# Side-chain swaps in a minibinder against tetratricopeptide repeat domain 9C

The surface covered on the target, tetratricopeptide repeat domain 9C from Catarrhini, was a largely helical face bordered by loops, with charged, polar and hydrophobic side chains lying close together. The binder was a 70-residue minibinder with two helices.

Target sequence: MEKRLQEAQLYKEEGNQRYREGKYRDAVSRYHRALLQLRGLDPSLPSPLPNLGPQGPALTPEQENILHTTQTDCYNNLAVVK

Starting binder: SPALRAAIRQVLRDATRDFRNFARDLLEYAEESGEDNPDEVMQLLRDFGEEMREYALSEIRGLIEAAAAQ

The two are predicted to dock like this:
């Protein structure tokens, strides 16, 4: 399992905990940290170096679902906090 | 090489956009919550900025290494 996927899920869960505690600035920070961890993992996003960049291992369909679900949760939670 | 330079520029552009979005969200929320500790807000900005720097440098190192392999 990709370490960055695990860290992103952890940051999202920490953000949710901070949100439930009313610590919204901390929640915003955690959600953005989660999104940062996911930034380089999504193979569907345009690569700045399609011919030059290192090729990471392909994500399995399950890993892609986790990535997209985590991204979606973070964006939705940021919208709710605002 | 022009391709490498463009890719590095894009990494930097993306990191700047992400930092700007973070800063906007944090400052908007701090303002709505009745901010009473600007030092805390600045520390959150600095901490995220450090993470952005580490991310960007890691991406740039990978781009340089990939280009050297060609």

All structures and binding outcomes here were computed, and none was measured in an experiment. Target residues are always labelled as such, and all others belong to the binder.

## 1. L44E+M52N

The first candidate replaced two hydrophobic residues on helix 2. Their original contacts were unknown, because the starting binder could not be placed reliably on the target. The L44E+M52N variant was predicted to be far better able to bind, and both swaps were carried forward.

E44 formed a salt bridge with target R33 and a hydrogen bond to target S29, despite the nearby negative charge of target D26. N52 rested against target L36 and hydrogen-bonded to target R39. Polar side chains probably suited this arginine-rich face, though neither swap could be credited alone.

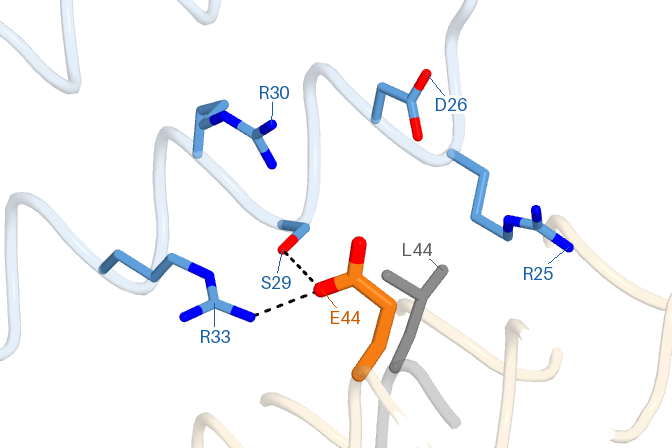
L44E, with the old side chain in gray, the new one in orange, and target R25, D26, S29, R30 and R33 in blue. Here and below, any dashes link polar atoms that lie close in one sampled model; a bond that most other predictions lack is treated as absent in the text.

## 2. S33K

S33, on helix 1, had no consistent partner on the target. S33K was predicted to preserve affinity and was not kept. The lysine only grazed target Y24, and a new salt bridge between D36 and target R25 brought no evident benefit.

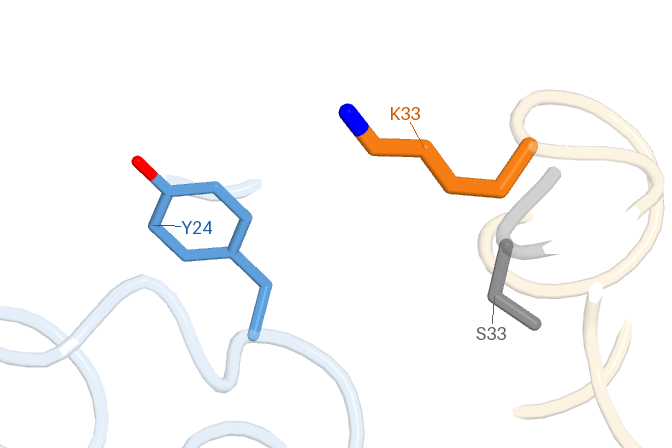
S33K beside target Y24.

## 3. Y55F

Y55, on helix 2, lay against target R4, L36 and Q37, hydrogen-bonding to the last. With Y55F, the modelled complex was about as tight, so tyrosine stayed. Phenylalanine still met target R4 and L36 but lost target Q37, suggesting that the hydrogen bond contributed little.

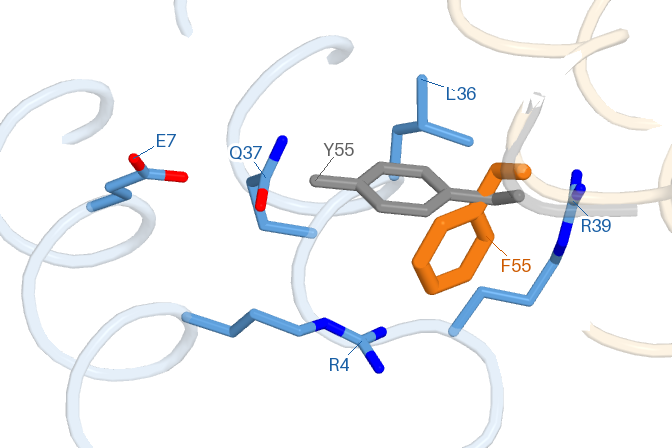
Y55F among target R4, E7, L36, Q37 and R39.

## 4. Y29V

Y29, on helix 1, contacted target Y24, R25, V28, V81 and K82, and hydrogen-bonded to the backbone of the last two. Checked in silico, Y29V looked like an upgrade, and it joined the best design so far.

Valine retained only the packing against target Y24, R25 and V28, while E44 traded target S29 and R33 for a salt bridge with target R25. A compact hydrophobic group may have fitted this patch more comfortably, although the contacts alone did not explain the gain.

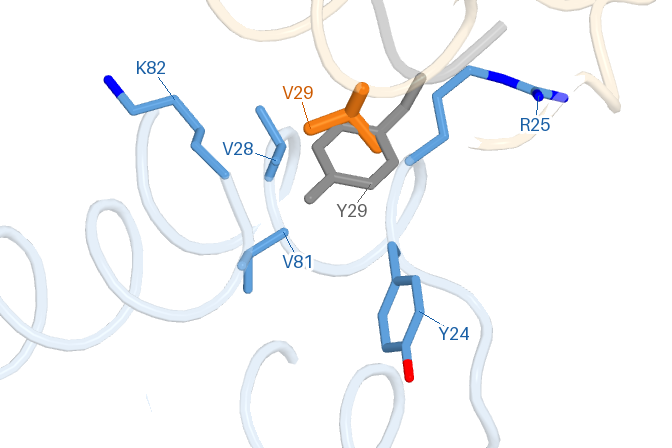
Y29V with target Y24, R25, V28, V81 and K82.

## 5. Y55I

In the design carrying V29, Y55 only brushed target L36, Q37 and R39. The Y55I variant was expected to bind better, and the swap was retained.

Isoleucine settled against target L36 and Q37. Elsewhere, A7, A30 and S33 gained contact with target P48, R25 and Y24, respectively, while E44 let go of target R25. Since phenylalanine had not helped earlier, exchanging the ring for a smaller aliphatic group may have let the helices seat better.

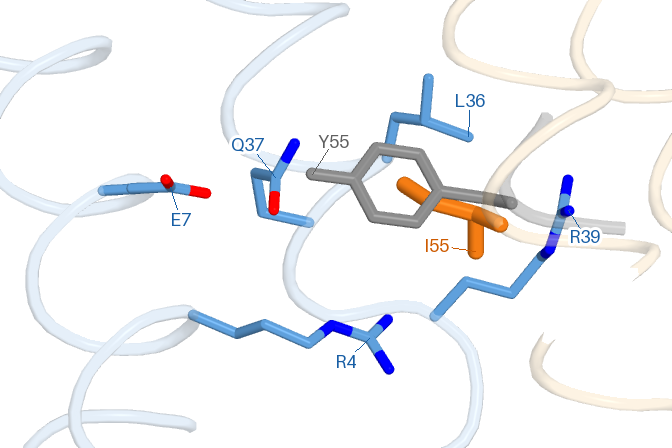
Y55I among target R4, E7, L36, Q37 and R39.

## 6. E51M

E51, on helix 2, touched target L36 and hydrogen-bonded to target Q37. Computation classed E51M as affinity-preserving, and it was set aside. Methionine spread across target Y11, R33, L36 and Q37, but the hydrogen bond disappeared, as did the salt bridge from E44 to target R30. These changes may have cancelled out.

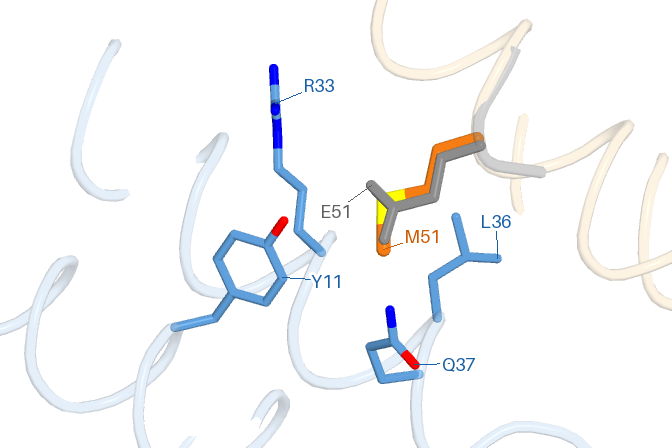
E51M near target Y11, R33, L36 and Q37.

## 7. S33K

S33 now leaned on target Y24, giving this swap a different setting. When S33K was introduced, the predicted binding hardly changed, and serine remained. Lysine met the same tyrosine, apparently to no advantage. V29 gained contact with target K82, while E44 lost its bridge to target R30.

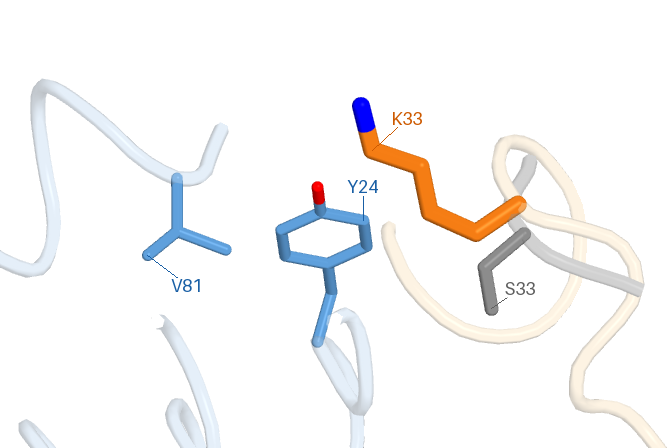
S33K with target Y24 and V81.

## 8. A67M

A67, late in helix 2, made glancing contact with target L52. In silico, A67M looked like a wash and was not adopted. Methionine did pack against that leucine, but a loop contact at the edge of the interface may have been worth little.

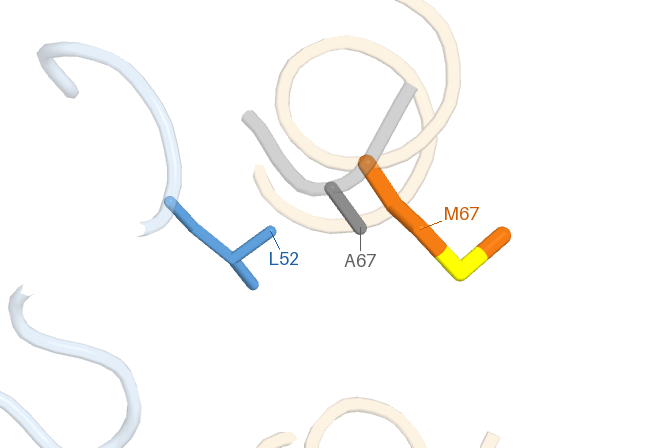
A67M beside target L52.

## 9. E44I

In the best design so far, E44 bridged to target R30 and R33 and hydrogen-bonded to target S29, close to target D26. E44I was predicted to leave the binder less able to bind, so glutamate stayed.

Isoleucine merely skimmed target R25, D26, S29 and R33. Other contacts shifted too: E35 gained a salt bridge with target R25, but it and S33 lost interactions with target Y24. The likely cost was removing a negative charge from among the target's arginines.

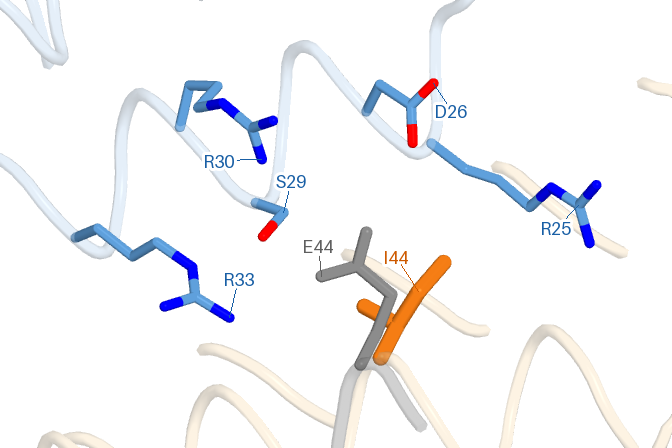
E44I facing target R25, D26, S29, R30 and R33.

## 10. E44D

This candidate shortened the acidic side chain that reached target S29, R30 and R33. E44D was computed to maintain affinity and was not taken forward. Aspartate gave up those partners and paired with target R25, still near target D26. Set beside the isoleucine result, this suggested that the charge mattered more than which arginine received it.

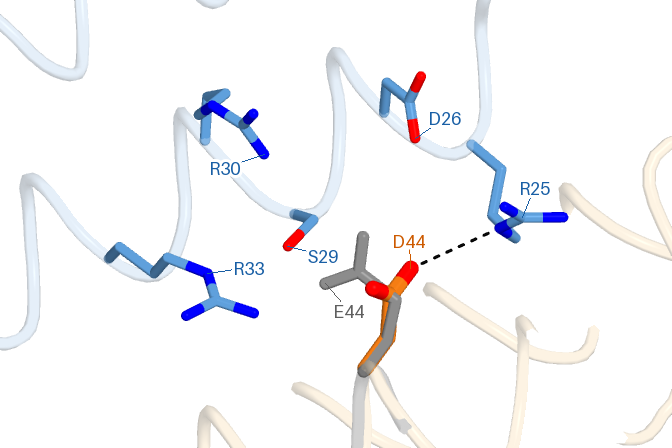
E44D facing target R25, D26, S29, R30 and R33.

## 11. E44D+G49A

The same shortening of E44 was combined with a swap at G49, a helix 2 residue without a lasting target contact. With E44D+G49A, the modelled complex was about as strong, and neither swap was kept.

D44 again paired with target R25, A49 found no steady partner, and E51 gained a hydrogen bond to target Y11. Alanine generally favors helices more than glycine does, but no benefit showed here.

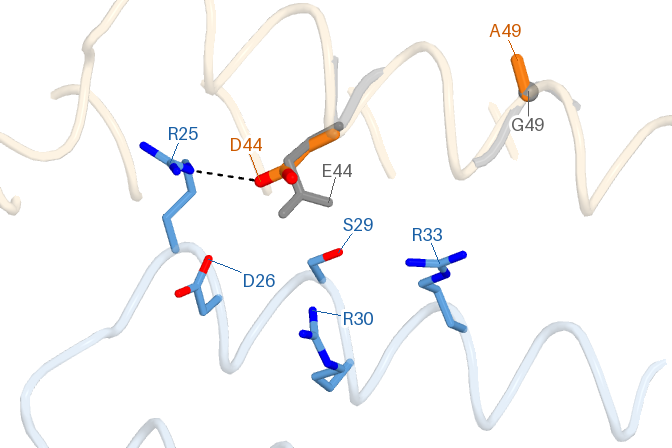
E44D, from the paired swaps, with target R25, D26, S29, R30 and R33.

## 12. N21I

N21, on helix 1, scarcely reached target H32. A computational check of N21I showed little difference, so asparagine remained. E51 picked up a hydrogen bond to target Y11, but isoleucine engaged target H32 just as lightly, probably burying too little surface to matter.

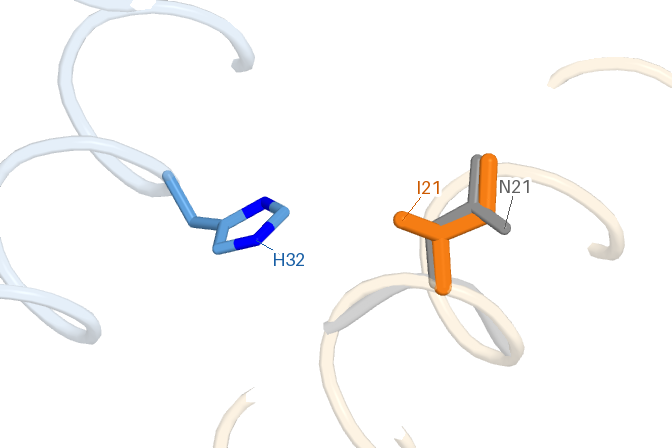
N21I beside target H32.

## 13. F48Y

F48, on helix 2, nestled against target H32, R33 and L36. The F48Y variant was expected to bind about equally well and was passed over. Tyrosine lost target R33 but held target H32 and L36, suggesting that either ring supplied the useful packing.

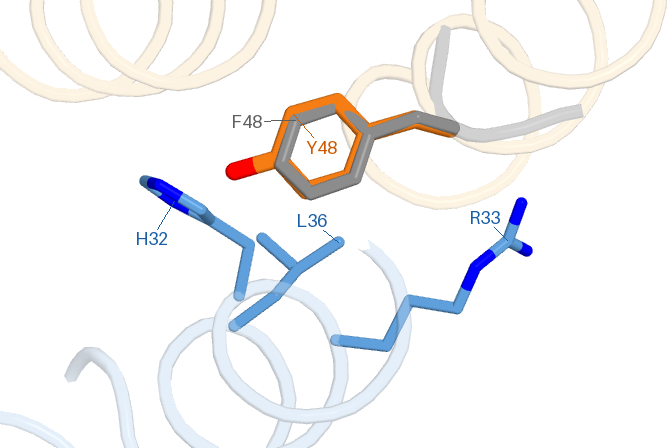
F48Y against target H32, R33 and L36.

## 14. V41D

V41, on helix 2, lightly touched target R25. V41D was predicted to be neutral for affinity, and valine stayed. Both D41 and E44 formed salt bridges with target R25, while the backbone of E35 lost its hydrogen bond to it. The arginine may simply have exchanged partners.

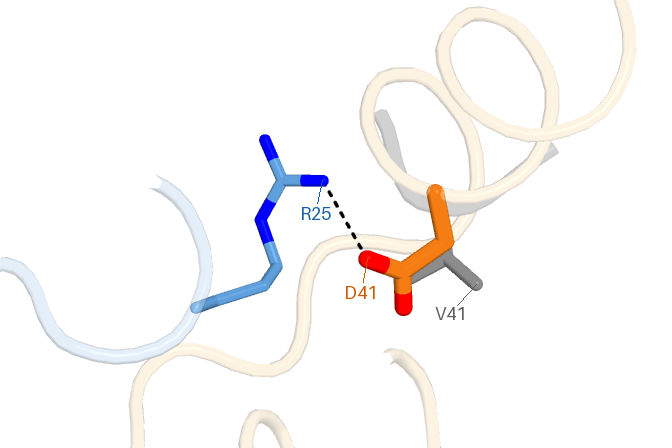
V41D beside target R25.

## 15. L63F

L63, on helix 2, sat against target loop residues P48 and L49. Introducing L63F left the computed complex about as tight, so leucine was retained. Phenylalanine contacted target L52 instead, and A7 lost target P48. The larger side chain seemed to relocate the packing without improving it.

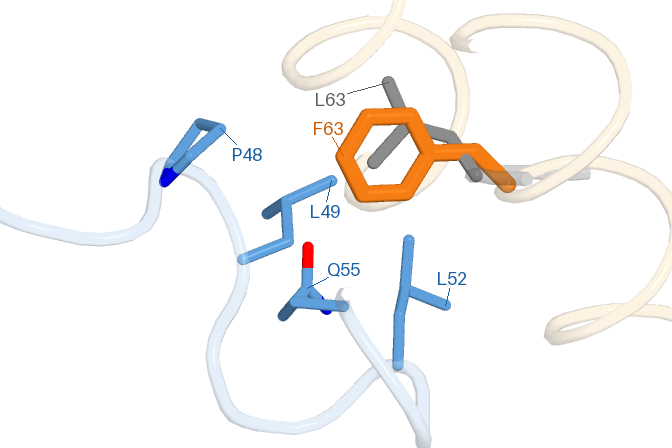
L63F near target P48, L49, L52 and Q55.

## 16. E40D

E40, on helix 2, formed a salt bridge with target R25. In silico, E40D looked like an even trade and was not kept. The shorter acid hardly reached the arginine, implying that this particular bridge was dispensable.

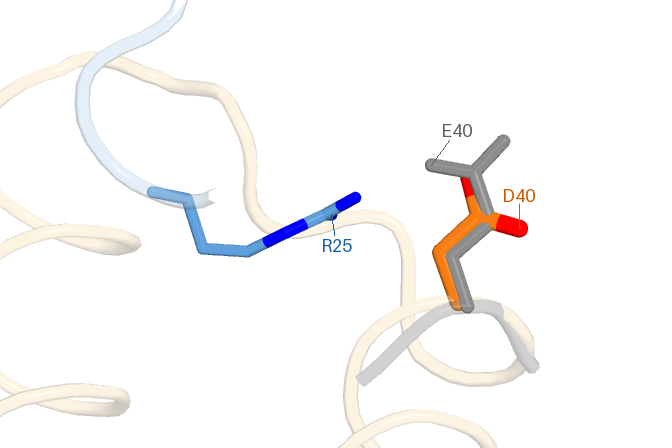
E40D beside target R25.

## 17. S33H+I55V

S33 contacted target Y24, while I55 lay on target L36 and Q37. The S33H+I55V variant was predicted to be about as able to bind, and the best design so far stood.

Histidine stayed on target Y24, and valine kept only target L36. E51 gained packing and a hydrogen bond with target Y11, while E44 lost its bridge to target R30. A smaller aliphatic residue at 55 seemed tolerable, at least in this pairing.

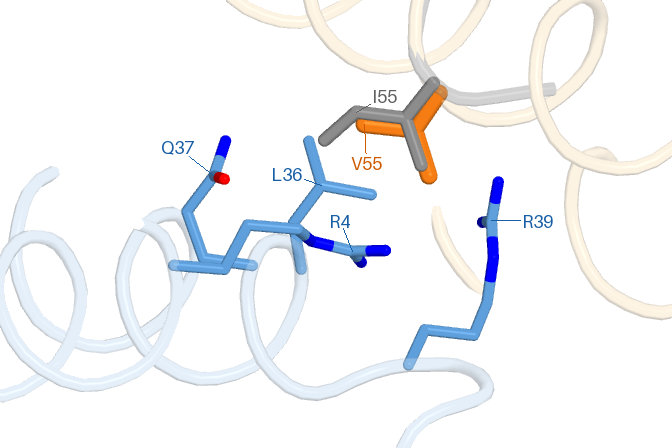
I55V with target R4, L36, Q37 and R39.

## 18. I55L+A67F

I55 packed against target L36 and Q37, and A67 just brushed target L52. I55L+A67F was modelled as affinity-preserving, and neither swap was adopted.

Leucine met target L36 and R39, whereas F67 made no stable contact. V29 gained target K82, and E44 lost its bridge to target R30. Continued aliphatic contact with target L36 may have been enough.

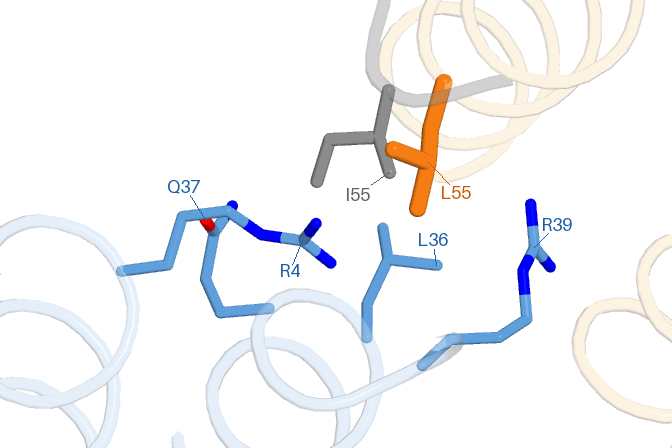
I55L with target R4, L36, Q37 and R39.

## What the predictions favor

The best design overall was candidate 5, carrying Y29V+L44E+M52N+Y55I. It was predicted to bind far better than the start, with a confidently modelled interface.

Final binder: SPALRAAIRQVLRDATRDFRNFARDLLEVAEESGEDNPDEVMQELRDFGEENREIALSEIRGLIEAAAAQ

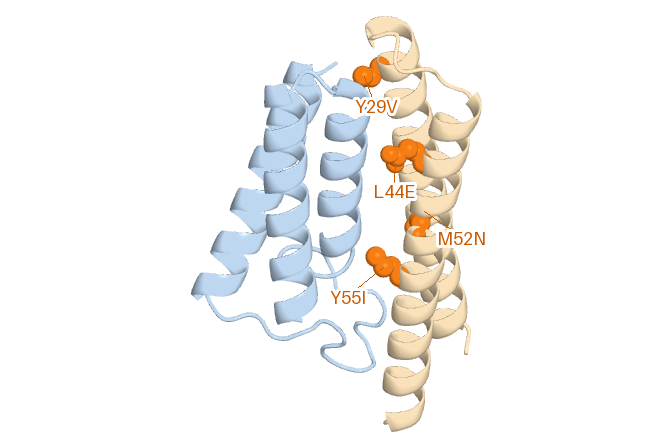
The whole final complex, with the target in pale blue, the binder in pale orange and the side chains changed from the start as orange spheres.

The predictions favored acidic side chains facing this target's arginines. Position 44 was the clearest case, accepting glutamate or aspartate. N52, introduced only alongside E44, hydrogen-bonded to target R39, which also paired with the untested D18 and E59. D25 and E35, likewise untested, made polar contacts with target H32 and K82 and with the backbone of target Y24 and R25, respectively.

For packing, the predictions preferred compact aliphatic residues to tyrosine in two places: valine at 29, against target Y24, V28 and V81, and isoleucine at 55, against target L36 and Q37. Valine and leucine also served at 55 within paired swaps, and either phenylalanine or tyrosine suited position 48, over target H32 and L36.

Extra bulk at 33, 63 or 67 and another acid near target R25 offered no predicted gain. The choices to avoid, by these predictions, were tyrosine at 29, an aromatic ring at 55 and a hydrophobic replacement for the acid at 44.